The starting design was a 94-residue minibinder that lay along an exposed strand edge of its target, a thioesterase family protein.

Target sequence: METFTCTVPVRFSDLDAAGVVNNAVYATYLEEARVAFAREVVGIDGHDEFPFFVVSLDLEYHAPIRELADVTVAVTVQHVGETSFTLAYELTVDDHLVAEAETVQVAVDFETGEKRPVPEEWRARLG

Starting design: SYLSAEEIAELIRKFVKEKGLPEIADALEIVSETENEITLRFKKEGMSDEDWKKLREILKEYRFERAEKSDDLYSLIPNIYMDPNKGTIILEVN

Predicted structure:
Amino acid sequence: METFTCTVPVRFSDLDAAGVVNNAVYATYLEEARVAFAREVVGIDGHDEFPFFVVSLDLEYHAPIRELADVTVAVTVQHVGETSFTLAYELTVDDHLVAEAETVQVAVDFETGEKRPVPEEWRARLG
Amino acid sequence: SYLSAEEIAELIRKFVKEKGLPEIADALEIVSETENEITLRFKKEGMSDEDWKKLREILKEYRFERAEKSDDLYSLIPNIYMDPNKGTIILEVN
């Protein structure tokens, strides 16, 4: 699986009183990158559902993000299971590593709330 | 039916022991237990860099196995937060 790369702008509202991005906001950068990944790598258009819940987050903080800069997010498919897949993320600002992360997405039938196998069109594109 | 903090810690310790880090597994601390969340911690102090890296991989594997094997979407699947500057790994379990 190739690495997918996108950029996410730091917004003024992301900064706390100390002028750094609040740790809780890092997850929103992951979400934005994950949405971009789904559209560009899997080919989800505006009508397609994202039939997954994000059930787990790993986050490793390396350096603070200060001031209004673009965050470059490199996304790699780490693993594809029967009902889930794992994305790995590298976040950089000006080529400096600021964080690493992983998320686990579990396929669900949203009408029943139950786990299901990763949809075949997703599996074909993820792996 | 809910597992206690000690029961959850023992599941994680057992997995870490089985993956080859028995002394490190015993160092797992229970930090807090609330109605909705249990917080556990590993500290890097006294641990080699190689064992620290291996521990990180083992915990990611544990998380993946829970996500695949559990019928419950969130059952016992930890969020993992690592701070290399503080030398900590924090596990949050719902």

All structures and effects described here were predicted by computation and judged at the binding interface, not measured.

The binder's third strand paired with the target's edge, with backbone hydrogen bonds from I80 and M82 to target L57, L59 and Y61. Its third helix crossed the neighbouring sheet, where R56, K60 and R63 formed salt bridges with target acids and E68 hydrogen-bonded to target E82, T83 and S84. In the loop between helix and strand, L73 and Y74 covered a hydrophobic patch that included target F53, V55, V106 and V108. Below, residues belong to the binder unless marked as the target's, and the starting design served as the first lead.

The mutant combining R63L and A67K was less likely to bind than the starting design, by the model, and could not be placed reliably on the target. R63 had bridged target D58 and E102, while A67 had met target K115 through its backbone. Lost charge pairing or crowding by the long lysine could have contributed, but the two were not separated.

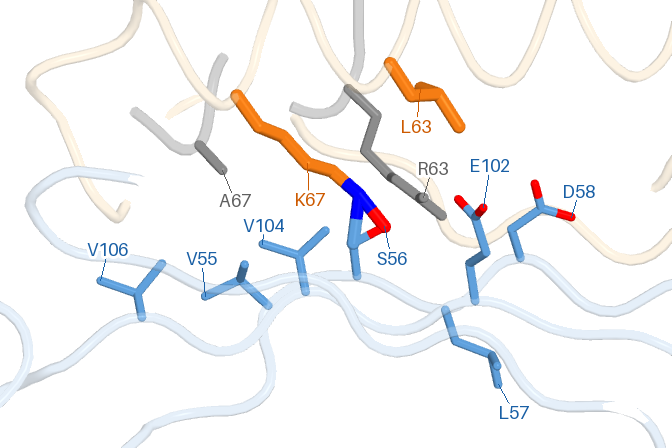
R63L and A67K near target S56, D58, E102 and V104, with old side chains in gray, new ones in orange and target residues in blue. The close-ups each come from a single predicted structure, whose polar contacts are dashed; the text goes by what most predictions agree on, which may be fewer bonds.

R56A left the predicted likelihood of binding essentially unchanged. Alanine gave up the salt bridge to target E60, and K60 lost its own to target E102 while coming to rest against target D58. These charge pairs apparently contributed little, as is common for salt bridges exposed to water.

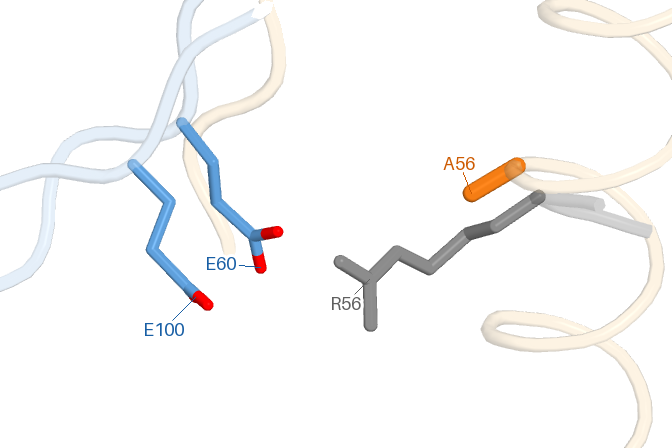
R56A beside target E60 and E100.

With E68S and Y74I together, the model found binding about as likely as before. Serine lost the glutamate's hydrogen bonds to target residues 82 to 84 and only grazed target K115. Isoleucine kept the tyrosine's contact with target V55, suggesting that another nonpolar side chain could cover this spot.

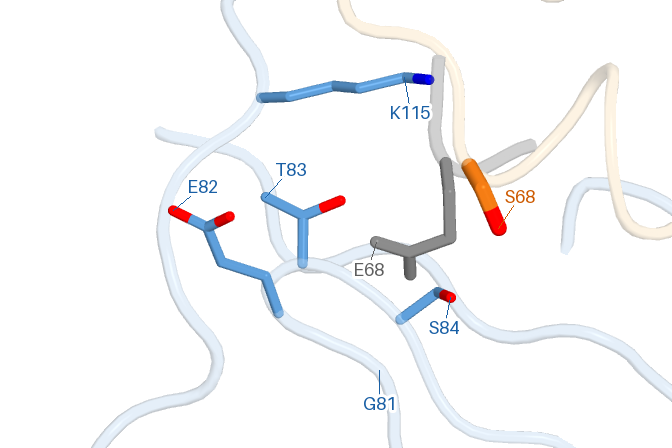
E68S with target G81, E82, T83, S84 and K115.

N79F also made no appreciable difference to predicted binding. The asparagine had hydrogen-bonded to the backbone of target L57, whereas phenylalanine lay against target V55, S56 and L57. The added nonpolar contact may have offset the lost bond, and the starting design remained the lead.

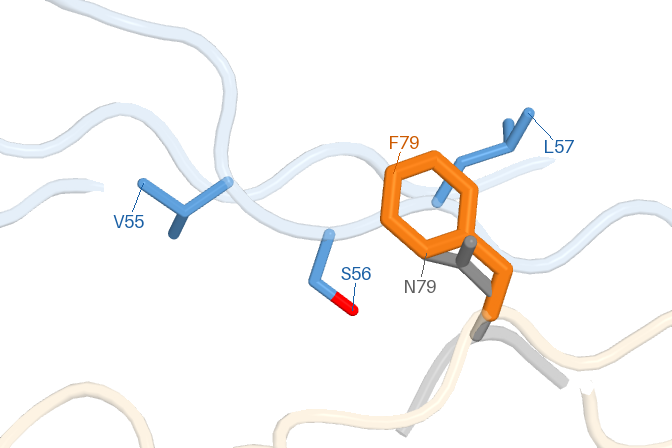
N79F alongside target V55, S56 and L57.

By the model, I80N made the binder much less likely to bind, and no dependable complex emerged. I80 had paired through its backbone with target L57 and L59 and rested its side chain on target D58. Asparagine has the same backbone groups, so the loss probably arose from the side chain: branched, hydrophobic isoleucine favors a strand, while asparagine supports one poorly.

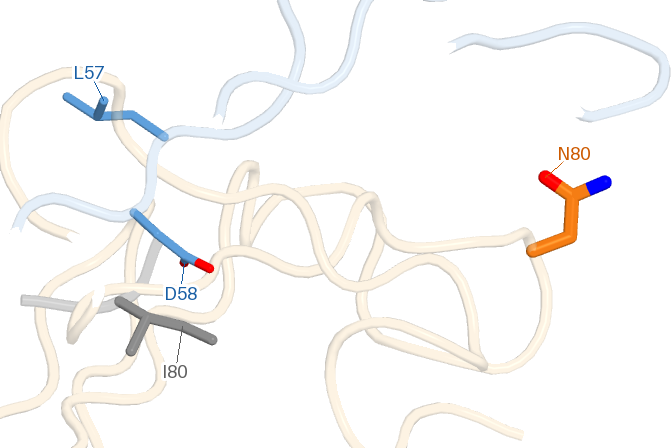
I80N, superimposed on the earlier design's pose, near target L57 and D58.

The triple mutant E68D, I80L and Y81R was far less likely to bind in the prediction, with no trustworthy placement. It shortened the acid that reached target T83 and S84, reshaped the side chain at the centre of the strand pairing, and put a charge where Y81 had covered target L59. Disruption of the strand was plausible, although no single mutation could be blamed.

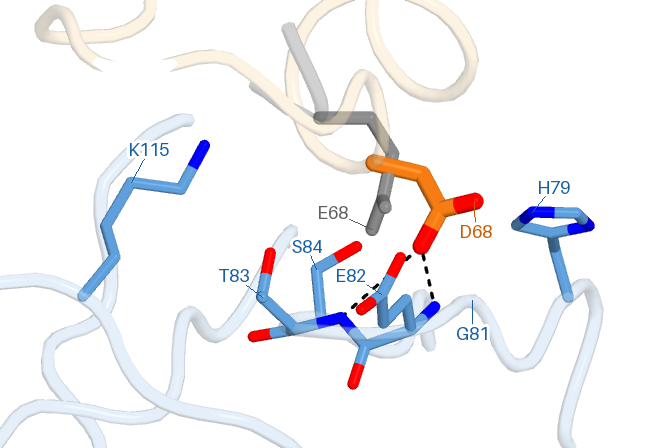
E68D near target G81, E82, T83, S84 and K115.

Y74F was more likely to bind, by the model, and became the current lead. Tyrosine had contacted target V55, and phenylalanine reached both V55 and F53 of the target. Removing the hydroxyl presumably let the ring settle on this oily patch without burying a polar group. Nearby, R56 gained a salt bridge to target D58, and R63 bonded to the backbone of target S56 while leaving target V104.

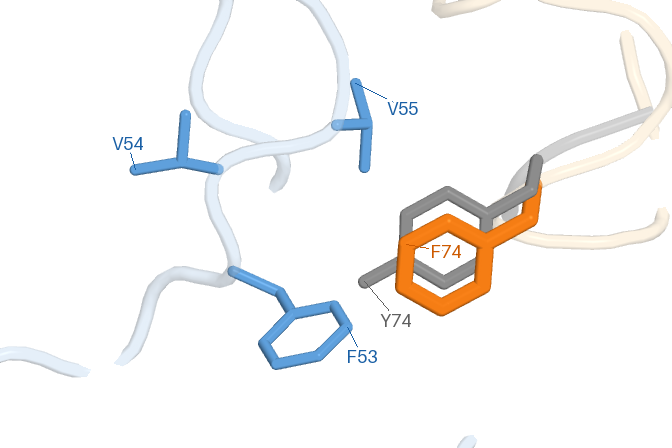
Y74F against target F53, V54 and V55.

Combining F74K with N79Y left the design much less likely to bind than the current lead, by the model, and its position on the target was uncertain. Lysine brought a charge to the site that had covered target F53 and V55, and tyrosine replaced the amide bonded to target L57. Because an aromatic ring had been tolerated at position 79, the lysine was the likelier cause.

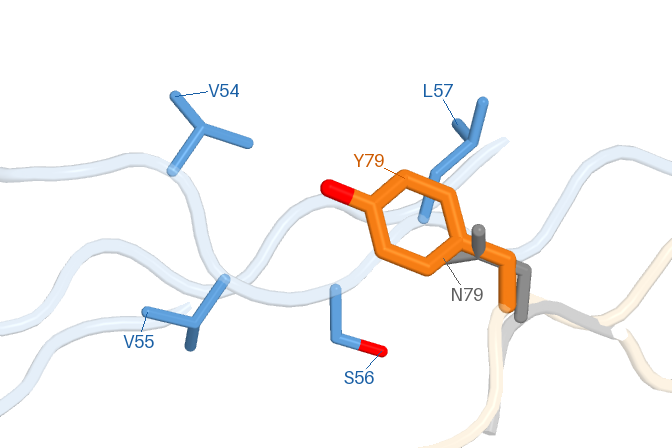
N79Y next to target V54, V55, S56 and L57.

The model rated R63K less likely to bind. Arginine had engaged target S56, D58 and E102 together, whereas lysine kept a hydrogen bond to target S56 and the bridge to target D58 but lost target E102. R56 and K60 also withdrew from target D58. Preserving the positive charge was evidently not enough to reproduce the fit of arginine.

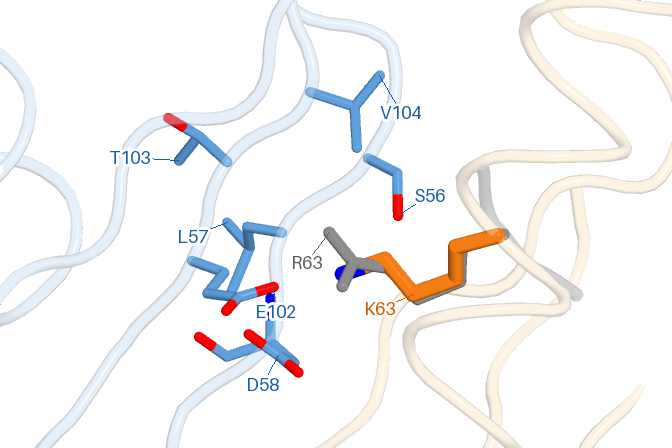
R63K among target S56, D58, E102 and V104.

E68A with N85Q lowered the predicted likelihood of binding. Alanine could not replace the glutamate's hydrogen bonds to target E82, T83 and S84, and glutamine lost the asparagine's marginal contact with target H62. Since serine had been tolerated at position 68, some polar character may have been useful there, but the effect of N85Q was not isolated.

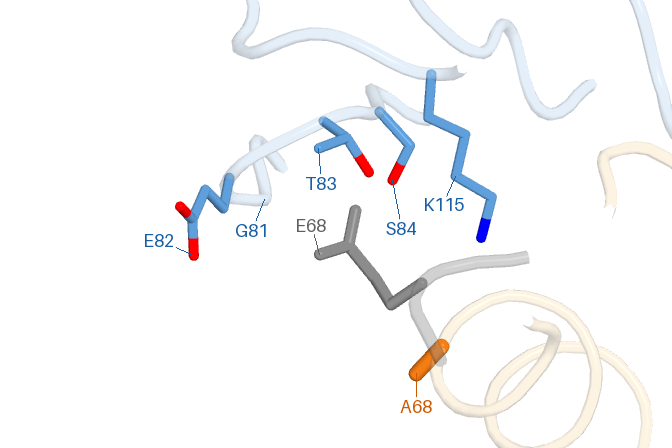
E68A facing target G81, E82, T83, S84 and K115.

R63I was, by the model, about as likely to bind as the current lead, which was retained. Isoleucine abandoned the polar network with target S56, D58 and E102 and instead sat against target V104. Those salt bridges were therefore dispensable, perhaps because nonpolar contact could compensate. The contacts did not fully explain why isoleucine fared better than lysine.

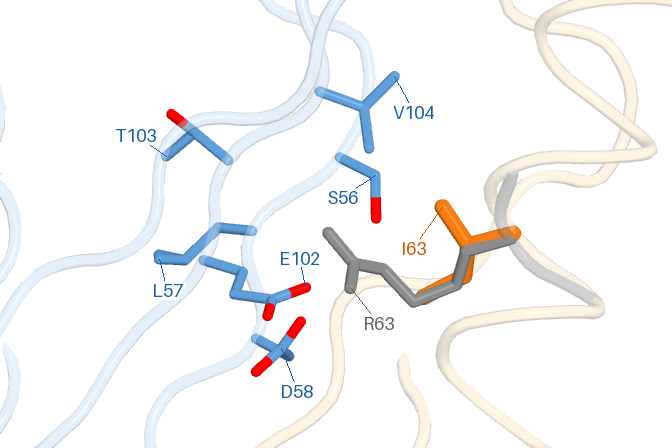
R63I near target S56, D58, E102 and V104.

Together, F64R and A67V made the design more likely to bind, by the model, and both were carried forward. Arginine lay against target H79 as phenylalanine had. Valine kept the backbone hydrogen bond to target K115 and added contact with target V104, which R63 also touched again. Filling space above this hydrophobic residue was an attractive explanation, but the credit belonged to the pair.

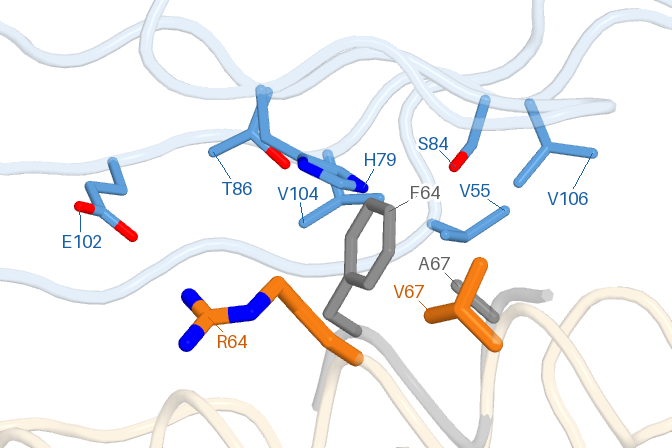
F64R and A67V with target V55, H79, V104 and V106.

The mutant carrying S75Q, L76G and D83Y was again predicted to be more likely to bind, and it became the current lead. Positions 75 and 76 made no persistent target contact before or after, and Y83 rested on target Y61 as the aspartate had. An aromatic partner may have suited that tyrosine better, or glycine may have relaxed the loop. The contacts alone did not account for the gain.

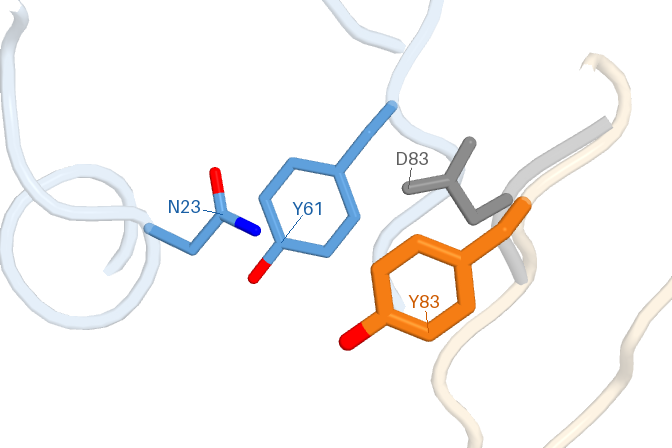
D83Y beside target N23 and Y61.

M82Y paired with Y83F was less likely to bind, according to the model. Y82 preserved the methionine's backbone bonds to target L59 and Y61 and its contacts with target D58 and E60, while F83 stayed on target Y61. However, I80 lost contact with target D58. A rigid ring at position 82 may have crowded this neighbour, although the missing hydroxyl at position 83 could also have mattered.

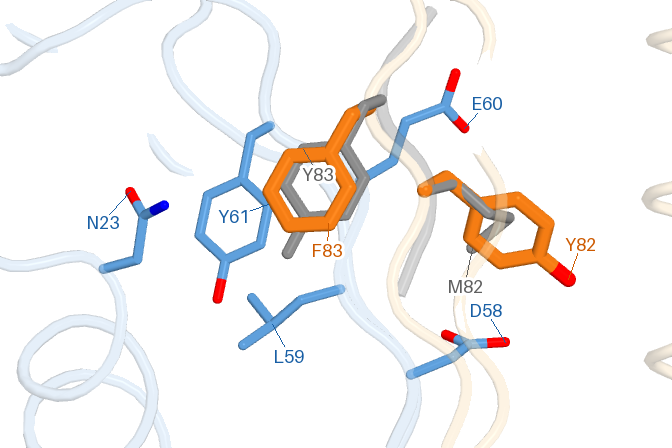
M82Y and Y83F along target D58, L59, E60 and Y61.

With N79Q and I80S, predicted binding became far less likely. Serine merely touched target L57, and the backbone pairing formerly made by I80 passed to Q79, with target L57, and to Y81, with target L57 and L59. R63 also slipped off target V104, and L73 off target V108. The strand appeared to have shifted register, consistent with a role for isoleucine in holding it in place.

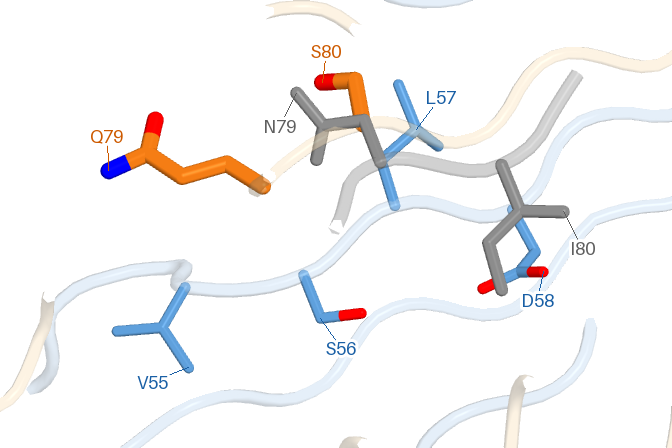
N79Q and I80S opposite target V55, S56, L57 and D58.

E68D on its own had little effect on how likely the model considered binding. The shorter acid lost the hydrogen bonds to target T83 and S84 and only brushed target S84 and K115. As with serine, those bonds proved expendable, which pointed to I80L or Y81R as the source of the earlier triple mutant's decline.

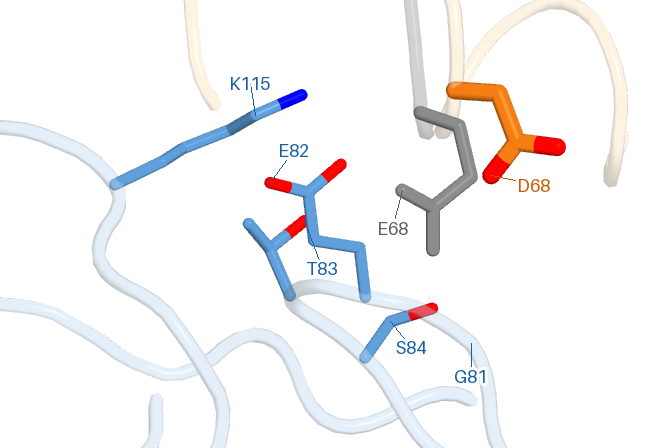
E68D alongside target E82, T83, S84 and K115.

Y2K, V67P and L73S together gave a design much less likely to bind, by the model. Position 2 stayed clear of the target, and proline retained the valine's contacts with target V55, V104 and K115. Serine, however, lost the leucine's entire hold on target F53, V106, V108 and K115. Uncovering this patch was the most visible change, though proline may also have strained the helix.

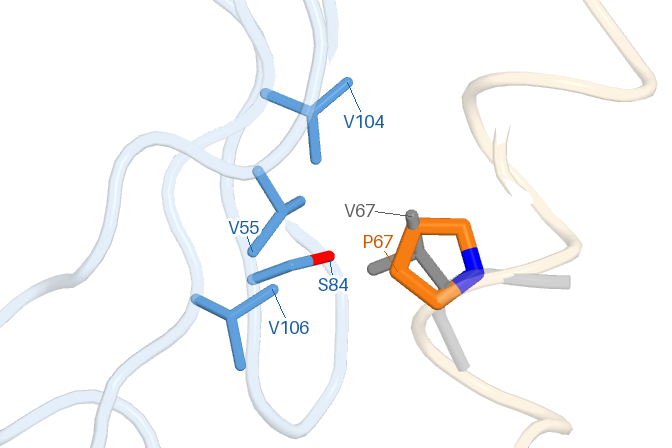
V67P near target V55, S84, V104 and V106.

The model judged the combination of R63T, E68D and F74L less likely to bind. Threonine lost the bridges to target D58 and E102 and, unlike isoleucine, scarcely reached target V104. Leucine remained on target V55, but neighbouring L73 lost target F53. Since E68D alone had been neutral, the smaller side chains at positions 63 and 74 were the more probable causes.

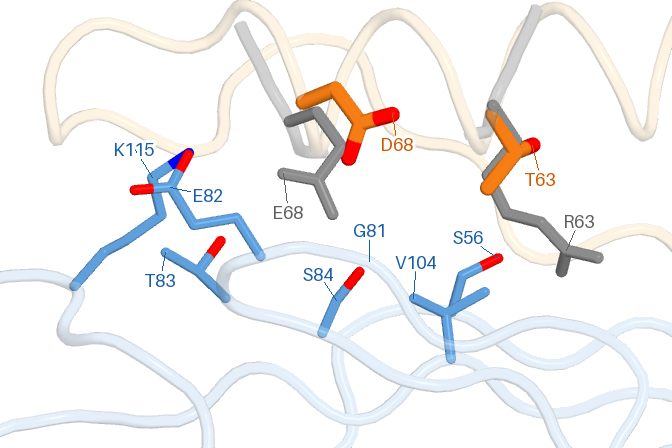
R63T and E68D with target S56, T83, S84, V104 and K115.

E68W, F74Y and I80Q produced a mutant far less likely to bind, by the model, for which no reliable arrangement was found. Tryptophan added bulk where glutamate had bonded to target T83 and S84, tyrosine restored the less favorable hydroxyl near target V55, and glutamine replaced the isoleucine paired with target L57 and L59. The result resembled those of the other position 80 mutants, but all three mutations could have contributed.

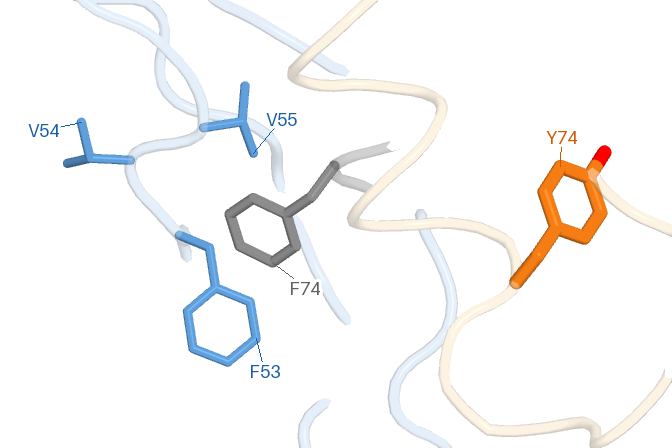
F74Y, superimposed on the earlier design's pose, near target F53, V54 and V55.

The best design overall carried F64R, A67V, Y74F, S75Q, L76G and D83Y. By the model, it was far more likely to bind than the starting design, and its interface was predicted with confidence.

Final design: SYLSAEEIAELIRKFVKEKGLPEIADALEIVSETENEITLRFKKEGMSDEDWKKLREILKEYRRERVEKSDDLFQGIPNIYMYPNKGTIILEVN

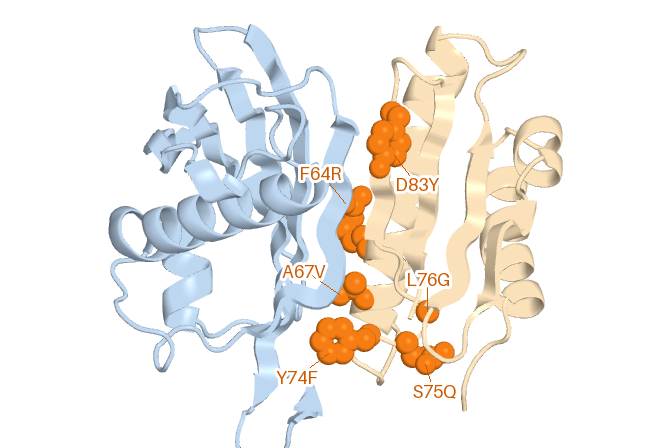
The final complex, with the target in pale blue, the binder in pale orange and side chains that differ from the start as orange spheres.

For this target, the predictions favored a strand paired in register with target residues 57 to 61. Isoleucine was preferred at binder position 80, where every mutant carrying a replacement fared much worse, although only asparagine was tested alone. The best design followed it with Y81, M82 and Y83, which covered target L57 through Y61. The predictions also favored nonpolar cover for target F53, V55, V104, V106 and V108, supplied by a small branched residue at position 67, leucine at 73 and phenylalanine at 74. Of these, only phenylalanine was shown to help by itself.

Polar contacts were more negotiable. Position 63 accepted arginine, bridging target D58 and E102, or isoleucine, resting on target V104, but lysine was disfavored. Position 68 tolerated glutamate, aspartate or serine, position 79 accepted phenylalanine, and the salt bridge from position 56 could be spared. The predictions argued mainly against polar residues at position 80 and, on the evidence of combined mutants, against polar or charged residues at 73 and 74, where the binder met the target's hydrophobic patch.